# Side-chain substitutions in a minibinder against a Flavobacteriaceae lipocalin

The target is a lipocalin family protein from Flavobacteriaceae, or possibly one domain of it.

Target sequence: MKSLFTILLASIFLFSCGRNKDEKKLFGKWYEIREFGKLEFTKDSLNISELTFTKAKWKADEKEIKVEFKNVFNDSIKSHSLKYKLNNDTLFIQSEIDSIPVFKFIKAESFTDLIFKKNNVTINLDKNPNSNFQRTENKYGIKVFIENKNGIVKAKTEYSNNLENLENDLNEILLDLSPYFMNEYNSSHSERFSVEQWIRMNIYYSLFIDKEIPQSKIDTILEKLRKTKIVKIYRAYKTVETDSVDFNNLKEIKL

Starting minibinder: MDRARRRYLDEVRYRKLFFAFLLLLIGFFDDFDSFEDFESDFFGDDDDDDSYDDYLEILRELRRR

Structure prediction before any mutation:
């Protein structure tokens, strides 16, 4: 029985013979936790982020993923083994190279879905009422989530489940964002401002608002945000499902 | 300022390591020595954040081939 099962399991690793149970658990899109990229396992290939021109063959058992790729420079076949652990919708991957850290991925349908899952929110974004959008970058925006939870409007940041201590949350958020702005700050010749003051002048809020939230509730929250002296406020809209790192439709909310 | 700079350098290094990991997955590196040569050039004296532009340039070169 065990030797027959082992032989059967080995036969399943042939690409043309279908996928084993371990491989079936890997099917789907897996987004790296810091939003730097994704992996997509299909029955035919492993697809990697912005490298859609490149498709890798893959196999897996309970402990390892083998990735096979044809080198574009010399046509040689490359093969790499990756150790992995799968816990529900969380995937950990360890390279053979010791200096490369273990990377964490979350199963999600898009970067937007990843962001919502990371923040434990459920939001159905409204469609952009027109095609004019003003900003597509999301990594320099302070994320604010406004969801309808059982008829109750709840607003939060990445740091708190409400806005009651918004200014304290903001101090932590700006500290976390400082690494992205340090080169810009240093080159801007703005030494009369602290880095935090400069960031407040140059950053924006990205509001993720459920389509069912009434405007009166939005206006109340906008008033709180304006008191923090961050002038630029954008609302994210859904237009087309995309794997882009940035949202396509950030529209400015005028004061 | 020192804390903010440390966070920045840690983020740049993490992003570069993730990018190197993606290049490994597509067979860009044959072995660890190839990675060490790339890592030395890519992560060397970089005190500013040109890593995203470098990533895009490598992607463009790969697409041309």
């Amino acid at each position: 029985m065990k030797s027959l099962f082992t032989i059967l399991l080995a036969s399943i690793f042939l690409f043309s013979c279908g996928r084993n149970k371990d491989e079936k658990k890997l099917f789907g899109k897996w987004y790296e936790i810091r939003e730097f990229g994704k992996l997509e396992f299909t029955k035919d290939s492993l697809n990697i982020s912005e490298l859609t021109f490149t498709k890798a063959k893959w196999k897996a058992d309970e402990k390892e993923i083998k990735v096979e790729f044809k080198n574009v420079f010399n046509d040689s076949i490359k093969s790499h083994s990756l150790k992995y652990k799968l816990n529900n919708d969380t995937l950990f991957i360890q390279s053979e190279i010791d200096s490369i850290p273990v990377f964490k991925f979350i199963k999600a349908e898009s970067f937007t879905d990843l962001i919502f899952k990371k923040n434990n929110v459920t939001i159905n974004l409204d469609k952009n009422p027109n095609s004019n959008f003003q900003r597509t970058e999301n990594k320099y925006g302070i994320k604010v989530f406004i969801e309808n939870k059982n008829g109750i409007v709840k607003a939060k940041t990445e740091y708190s489940n409400n806005l009651e201590n918004l200014e304290n949350d903001l101090n932590e958020i700006l500290l976390d964002l400082s690494p992205y702005f340090m080169n810009e700050y240093n080159s801007s010749h703005s030494e009369r401002f602290s880095v935090e003051q400069w960031i407040r002048m140059n950053i924006y809020y990205s509001l993720f608002i459920d389509k069912e939230i009434p405007q009166s509730k939005i206006d109340t929250i906008l008033e709180k945000l304006r008191k923090t002296k961050i002038v630029k406020i954008y609302r994210a809209y859904k237009t087309v499902e995309t794997d882009s790192v940035d949202f396509n439709n950030l529209k400015e909310i005028k004061l | 300022m020192d804390r903010a700079r440390r966070r920045y350098l840690d983020e740049v290094r993490y992003r570069k390591l993730f990018f190197a990991f993606l290049l490994l997955l597509i067979g860009f590196f044959d072995d660890f020595d190839s990675f060490e040569d790339f890592e030395s050039d890519f992560f060397g004296d970089d005190d500013d954040d040109d890593s995203y532009d470098d990533y895009l340039e490598i992607l463009r070169e790969l697409r041309r081939r």

However plausible, the structures and binding effects described here are computed, not measured.

## The first helix

The first mutant carries R7L, Y14E and L59S, and its predicted affinity is similar to that of the parent sequence, the best design so far, which is retained. The binder's Arg7 gives up a salt bridge to target Asp176. Binder Tyr14, which hydrogen-bonds to target Glu32 and lies against Arg34, Phe36 and Phe103, becomes a glutamate that pairs with Arg34. Ser59, in the binder's third helix, only grazes the target. The pose shifts, and the new charge pair may offset the losses.

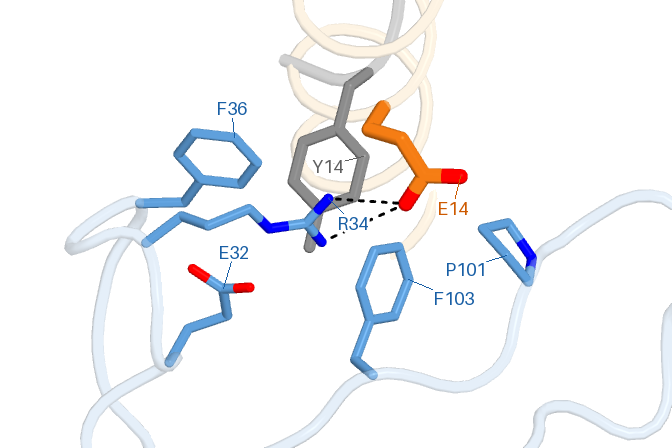
Y14E beside target Glu32, Arg34, Phe36 and Phe103, with the old side chain in gray, the new one in orange and target residues in blue. These views use one predicted model apiece and draw its polar contacts as dashes; the description keeps to bonds found in a majority of the models.

Against the parent sequence, L17F, F21Y and L24I are predicted to make a far poorer binder. The original side chains cover a largely nonpolar stretch of the target: Leu17 rests on Pro101, Phe21 on Ile93, Ser95, Ile100 and Phe103, and Leu24 on His80 and Ile97. The mutant cannot be placed reliably, so its contacts are unknown. Burying a hydroxyl at position 21 is one possible cost.

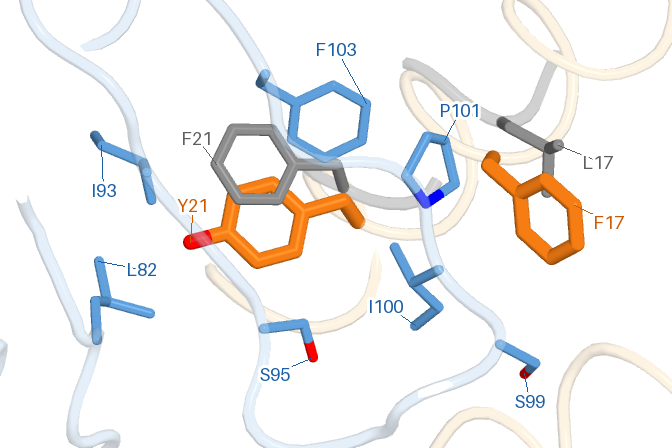
F21Y and L17F near target Ile93, Ile100, Pro101 and Phe103.

With A4T, F18I and D30Y, the binder's computed hold on the target is looser. Binder Ala4 makes only marginal contact, but Phe18 lies among target Glu32, Phe36, Gly37, Phe103 and Phe105, and the binder's loop residue Asp30 forms a salt bridge with target Lys78. No dependable model of the complex emerges. The loss of either the aromatic ring or the charge could be responsible.

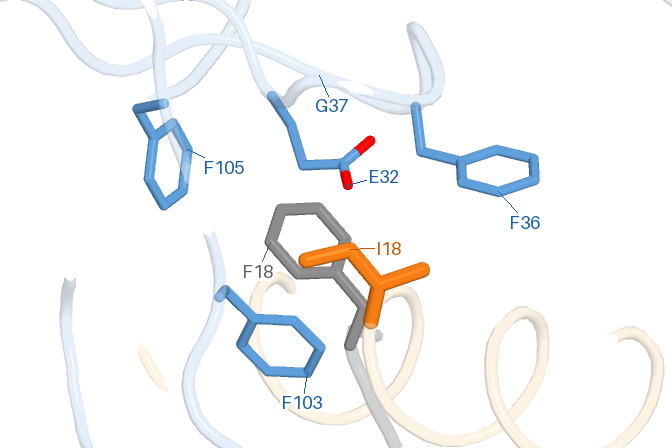
F18I among target Phe36, Gly37, Phe103 and Phe105.

The mutant with R15K and L22I has about the same predicted affinity as the parent sequence and is not kept. Binder Lys15 rests on target Phe36 as the arginine did, without the close approach to the like-charged Lys139. Binder Ile22 preserves the leucine's contact with target Ile48. Both substitutions conserve the character of the side chain, which probably explains the unchanged result.

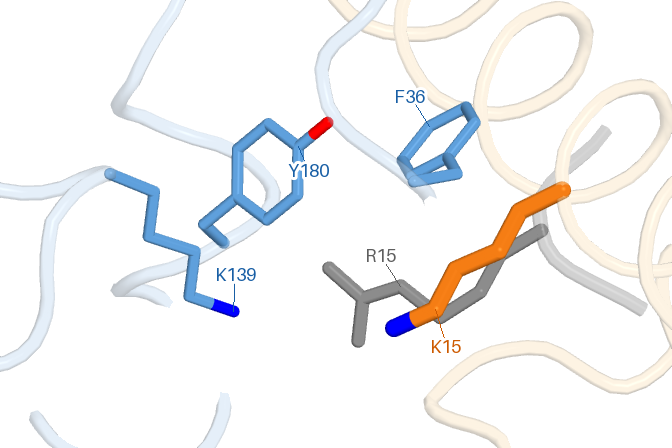
R15K with target Phe36, Lys139 and Tyr180.

F18N and R65K are expected to leave a much poorer binder, whose position on the target is uncertain. Arg65, the binder's last residue, has no persistent target contact and keeps its charge as lysine, so suspicion falls on position 18. A small polar amide is ill suited to replace a ring lodged among the target's Phe36, Phe103 and Phe105, and would have to shed water with little compensation.

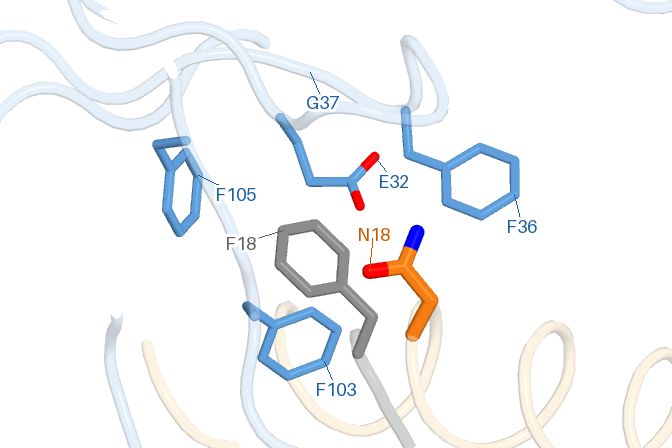
F18N among target Glu32, Phe36, Phe103 and Phe105.

The substitutions Y14F, L25I and D30G loosen the predicted hold and yield no trustworthy pose. They remove the hydroxyl that bonds to target Glu32, reshape the leucine lying on target Ile48 and Leu82, and abolish the salt bridge to target Lys78. The Y14E mutant lost the same hydrogen bond at no net cost, so position 25 or 30 may matter more here.

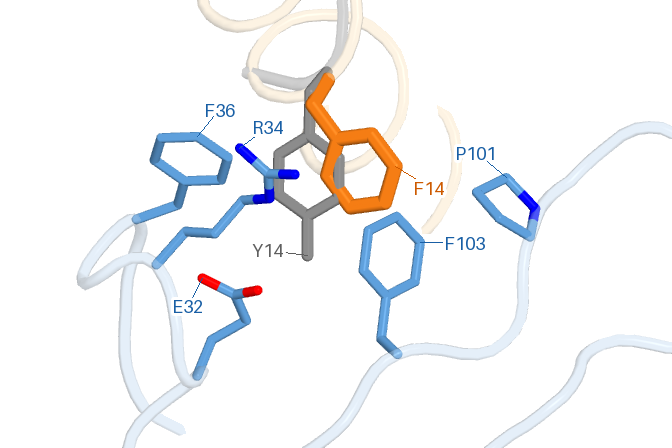
Y14F beside target Glu32, Arg34, Phe36 and Phe103.

For R7K, F21Q and L24F, predicted affinity is far lower, and the binding arrangement is again unresolved. Lysine retains the charge that pairs with target Asp176, while phenylalanine adds bulk where binder Leu24 meets target His80 and Ile97. Glutamine replaces the ring that covered target Ile93, Ile100 and Phe103. Both mutants with a more polar residue 21 fare very poorly, suggesting a need for a nonpolar group, although both also alter residue 24.

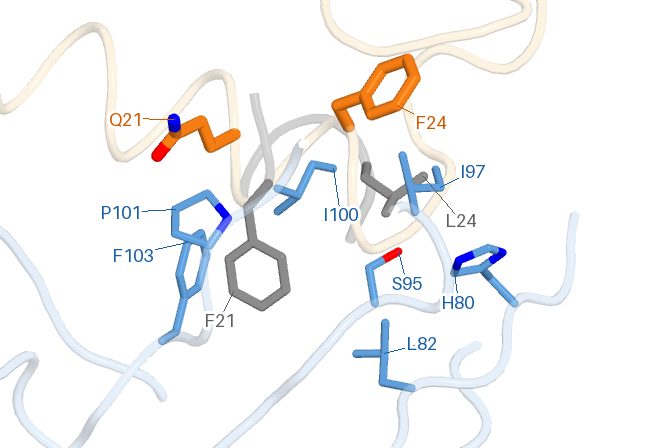
F21Q and L24F near target His80, Ile97, Ile100 and Phe103.

Y14W, L24I and L62E are predicted to leave binding essentially unchanged, and the parent sequence stays. In a shifted pose, binder Trp14 lacks the bond to target Glu32 but covers Arg34, Phe36, Pro101 and Phe103. Binder Ile24 trades target His80 for Ile100 while keeping Ile97, and Glu62, in the third helix, hydrogen-bonds to the backbone of target Val195. Since L24I is tolerated here, L17F or F21Y more likely caused the earlier steep decline.

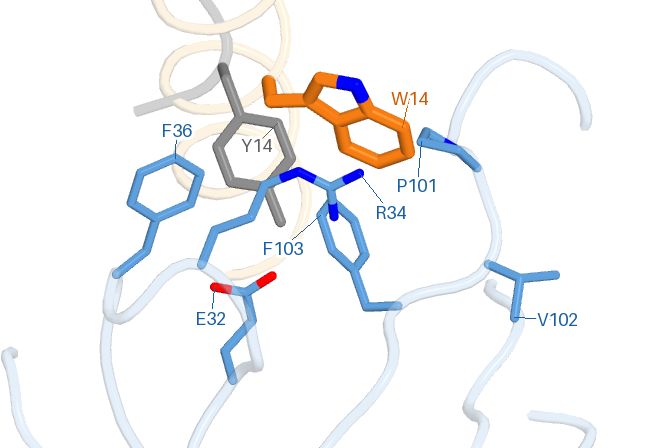
Y14W beside target Arg34, Phe36, Pro101 and Phe103.

R7M, L24Y and I26L give a looser modelled hold. Binder Met7 cannot form the salt bridge to target Asp176. Binder Tyr24 adds hydrogen bonds to target His80 and Glu96, while Leu26 keeps the isoleucine's contacts with target Ile48, Thr54 and Phe69 but loses Leu51. The pose moves, and the added bonds apparently fail to make up for the other changes.

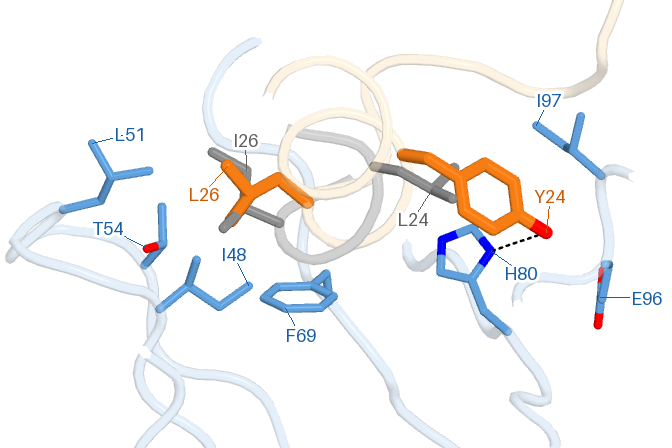
I26L and L24Y with target Ile48, Leu51, Phe69, His80 and Glu96.

## The loop and the second and third helices

The mutant carrying Y55L and R63D, both in the third helix, has a predicted affinity similar to the parent sequence's and is set aside. Neither tyrosine nor leucine at binder position 55 engages the target consistently. Binder Arg63 only brushes target Glu50, whereas Asp63 lies against Leu51 and Phe53 and hydrogen-bonds to Thr52. Losses elsewhere, such as that between binder Ile26 and target Ile48, may cancel this gain.

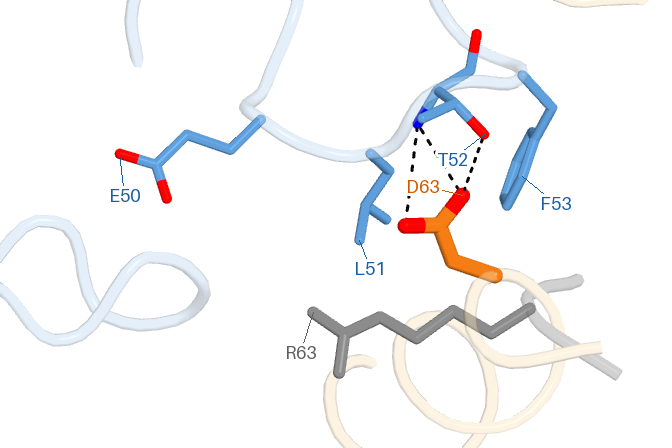
R63D beside target Glu50, Leu51, Thr52 and Phe53.

Against the parent sequence, F28Y and F35L are predicted to make a better binder, and both are carried forward. Tyr28, in the loop after the binder's first helix, rests on target Phe73 as the phenylalanine did. Leu35, in the second helix, keeps target Ile100 but loses Ile97. These local contacts do not explain the improvement. The first helix may settle more favorably, since binder Tyr14, Phe19 and Phe21 now reach target Pro101, Phe36 and Leu82, respectively, though some contacts with Ile97 and Ile100 lapse.

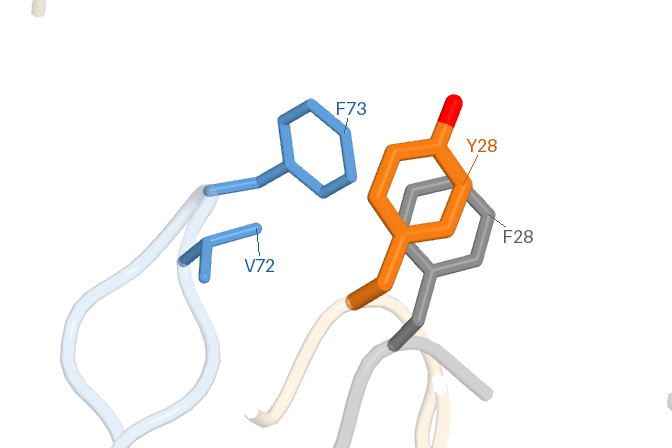
F28Y beside target Val72 and Phe73.

With L24W and I26V, the predicted hold is looser than that of the new parent sequence. Binder Trp24 extends beyond the leucine's contact with target His80 to reach Leu82, Ser95 and Ile97. Binder Val26 keeps target Leu51 and exchanges Ile48 and Phe53 for Phe69, while the neighboring Gly27 swaps its backbone bond to target Val72 for one to Asn71. Every mutant with an aromatic residue 24 has declined, so a large ring may disturb the seating of this helix end.

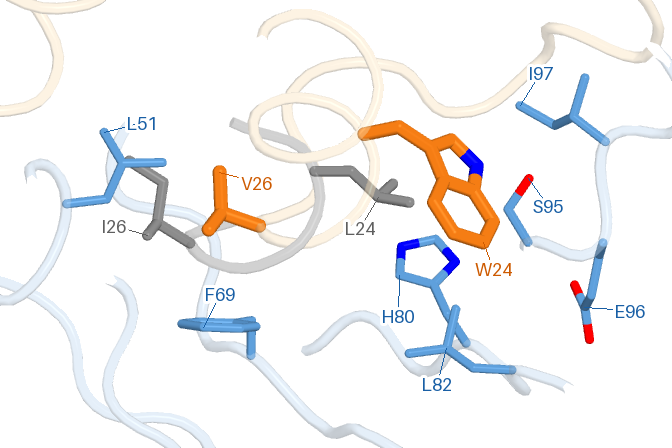
I26V and L24W with target Leu51, Phe69, His80, Leu82 and Ile97.

For E39I, L59V and L62I, predicted affinity is higher, and this mutant becomes the parent sequence. Binder residue 39, in the second helix, has no lasting target contact before or after. In the third helix, Val59 meets target Glu50, Leu51 and Phe53, where leucine reached only Leu51, and Ile62 keeps Phe53 while losing Val72. The compact valine may let this helix lie closer. Binder Phe21 also regains target Ile100, and no single substitution can be given the credit.

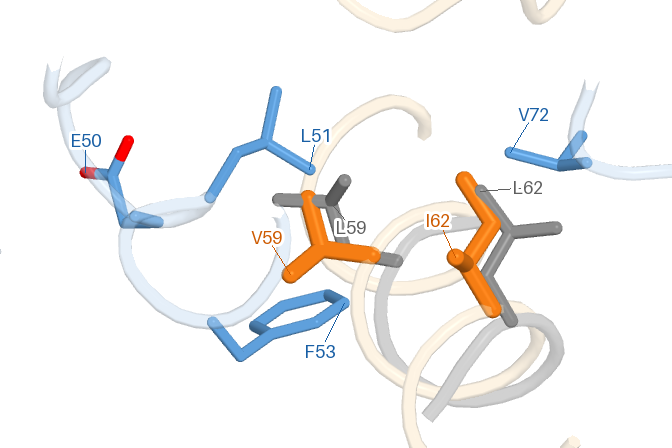
L59V and L62I with target Glu50, Leu51, Phe53 and Val72.

## The flanks of the first helix and their neighbors

R15F, L25F and V59I are predicted to leave a far poorer binder. Binder Phe15 lies on target Phe36 as the arginine did, and Phe25 adds target Val67 and Phe69 to the leucine's Ile48 and Leu82. However, binder Ile59 loses its footing on the target, Tyr52 releases target Glu50, and Leu22 leaves target Ile48. The added bulk plausibly enlarges one contact at the expense of the surrounding fit.

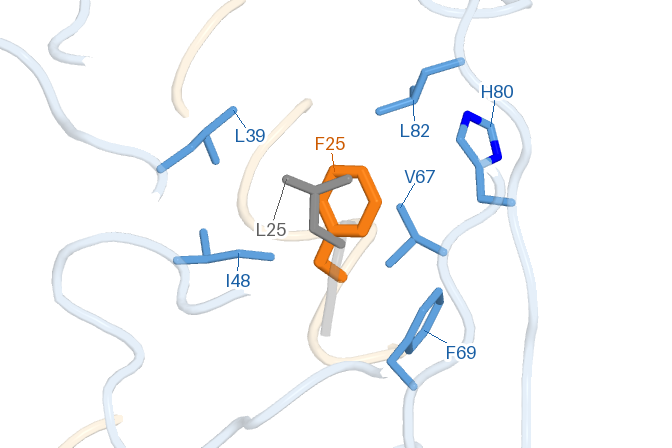
L25F among target Ile48, Val67, Phe69 and Leu82.

The substitutions E11D, L22V and F32Y loosen the computed hold. Binder Asp11 preserves the salt bridge to target Arg34, and Val22 still touches target Ile48, but Tyr32 loses the phenylalanine's contact with target Ile97. Binder Arg7 also parts from target Asp176. The shorter side chains may keep their partners only by repositioning the first helix, although the cause is not isolated.

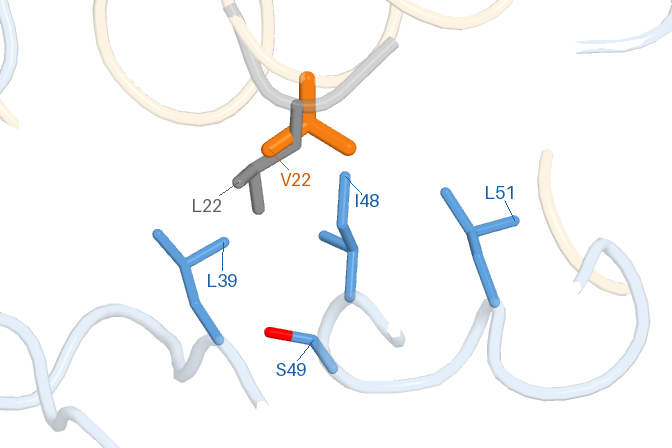
L22V near target Leu39, Ile48 and Leu51.

The mutant with R3S, I26L and Y55H has lower predicted affinity. Binder Ser3 forfeits a salt bridge to target Glu172, and His55 loses both the hydrogen bond to target Glu50 and the contact with Leu51 that Tyr55 makes in this parent sequence. Binder Leu26 moves from target Leu51 and Thr54 to Ile48 as the pose shifts. Both I26L mutants lose Leu51, hinting that a side chain branched at the β-carbon fits better.

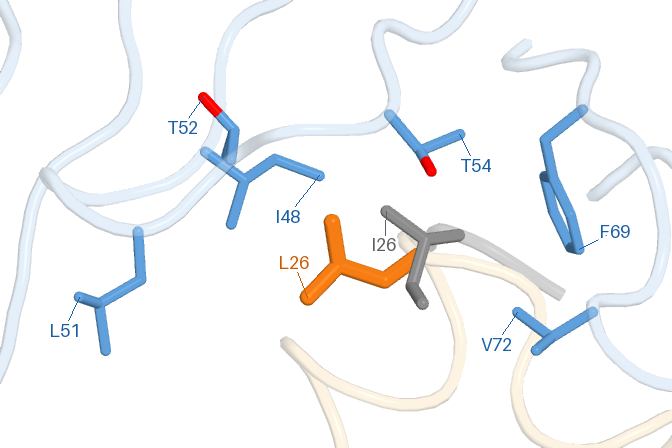
I26L among target Ile48, Leu51, Thr54 and Phe69.

Against the parent sequence, Y14R, I26V and F32N are predicted to give a better binder, and all are retained. Binder Arg14 keeps the tyrosine's contacts with target Arg34, Phe36, Pro101 and Phe103, but hydrogen-bonds to the backbone of Val102 instead of to Glu32. Its long chain and new bond may outweigh the nearby positive charge of Arg34. Binder Val26 stays on target Leu51 and Thr54, and Asn32 on target Ile97. The success of I26V in this company points toward L24W as the earlier liability, though the backgrounds differ.

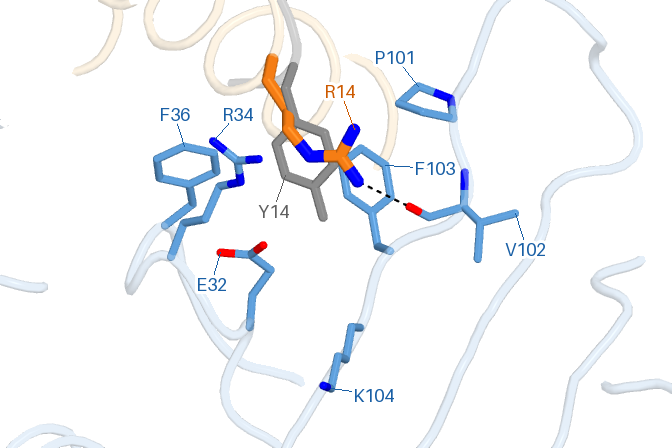
Y14R beside target Arg34, Phe36, Pro101, Val102 and Phe103.

## The assembled interface

This mutant is the best design overall, with a confidently modelled interface and predicted binding far better than at the start. It combines Y14R, I26V, F28Y, F32N, F35L, E39I, L59V and L62I.

Final sequence: MDRARRRYLDEVRRRKLFFAFLLLLVGYFDDNDSLEDFISDFFGDDDDDDSYDDYLEIVREIRRR

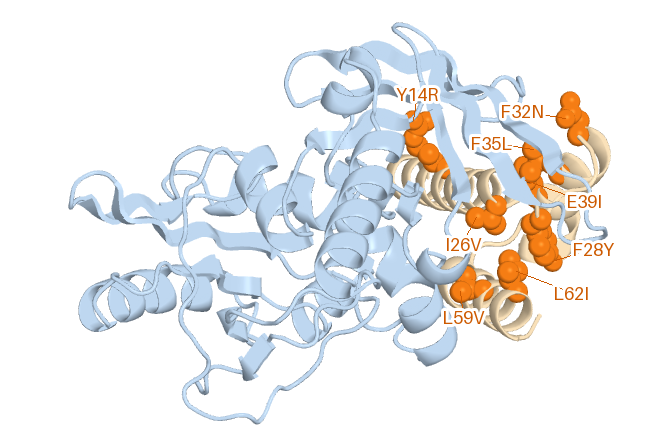
The whole final complex, with the target in pale blue, the binder in pale orange and side chains that differ from the start as orange spheres.

## What the target wants from a binder

The predictions favor a nonpolar core on the binder's first helix, although every inference rests on combined substitutions. Phe18 suits the site lined by target Phe36, Phe103 and Phe105, and Phe21 the one formed by Leu82, Ile93, Ile100 and Phe103. Around them, the models prefer aliphatic residues: leucine or isoleucine at 22 and 24, leucine at 25, and valine or isoleucine at 26.

The rim accommodates polar groups. The best design pairs binder Arg7 with target Asp176 and binder Glu11 with target Arg34. Position 14 accepts varied side chains that lie along target Arg34 and Phe36, with arginine in the best combination. In the third helix, the predictions favor Tyr52 and Tyr55 bonded to target Glu50, a compact Val59 against target Leu51 and Phe53, and Ile62 on Phe53.

They disfavor mutants with smaller or more polar residues at binder positions 18 and 21, aromatic rings at 24 and 25, or leucine at 26. Extra contact at one position appears to help only when the neighboring side chains stay seated.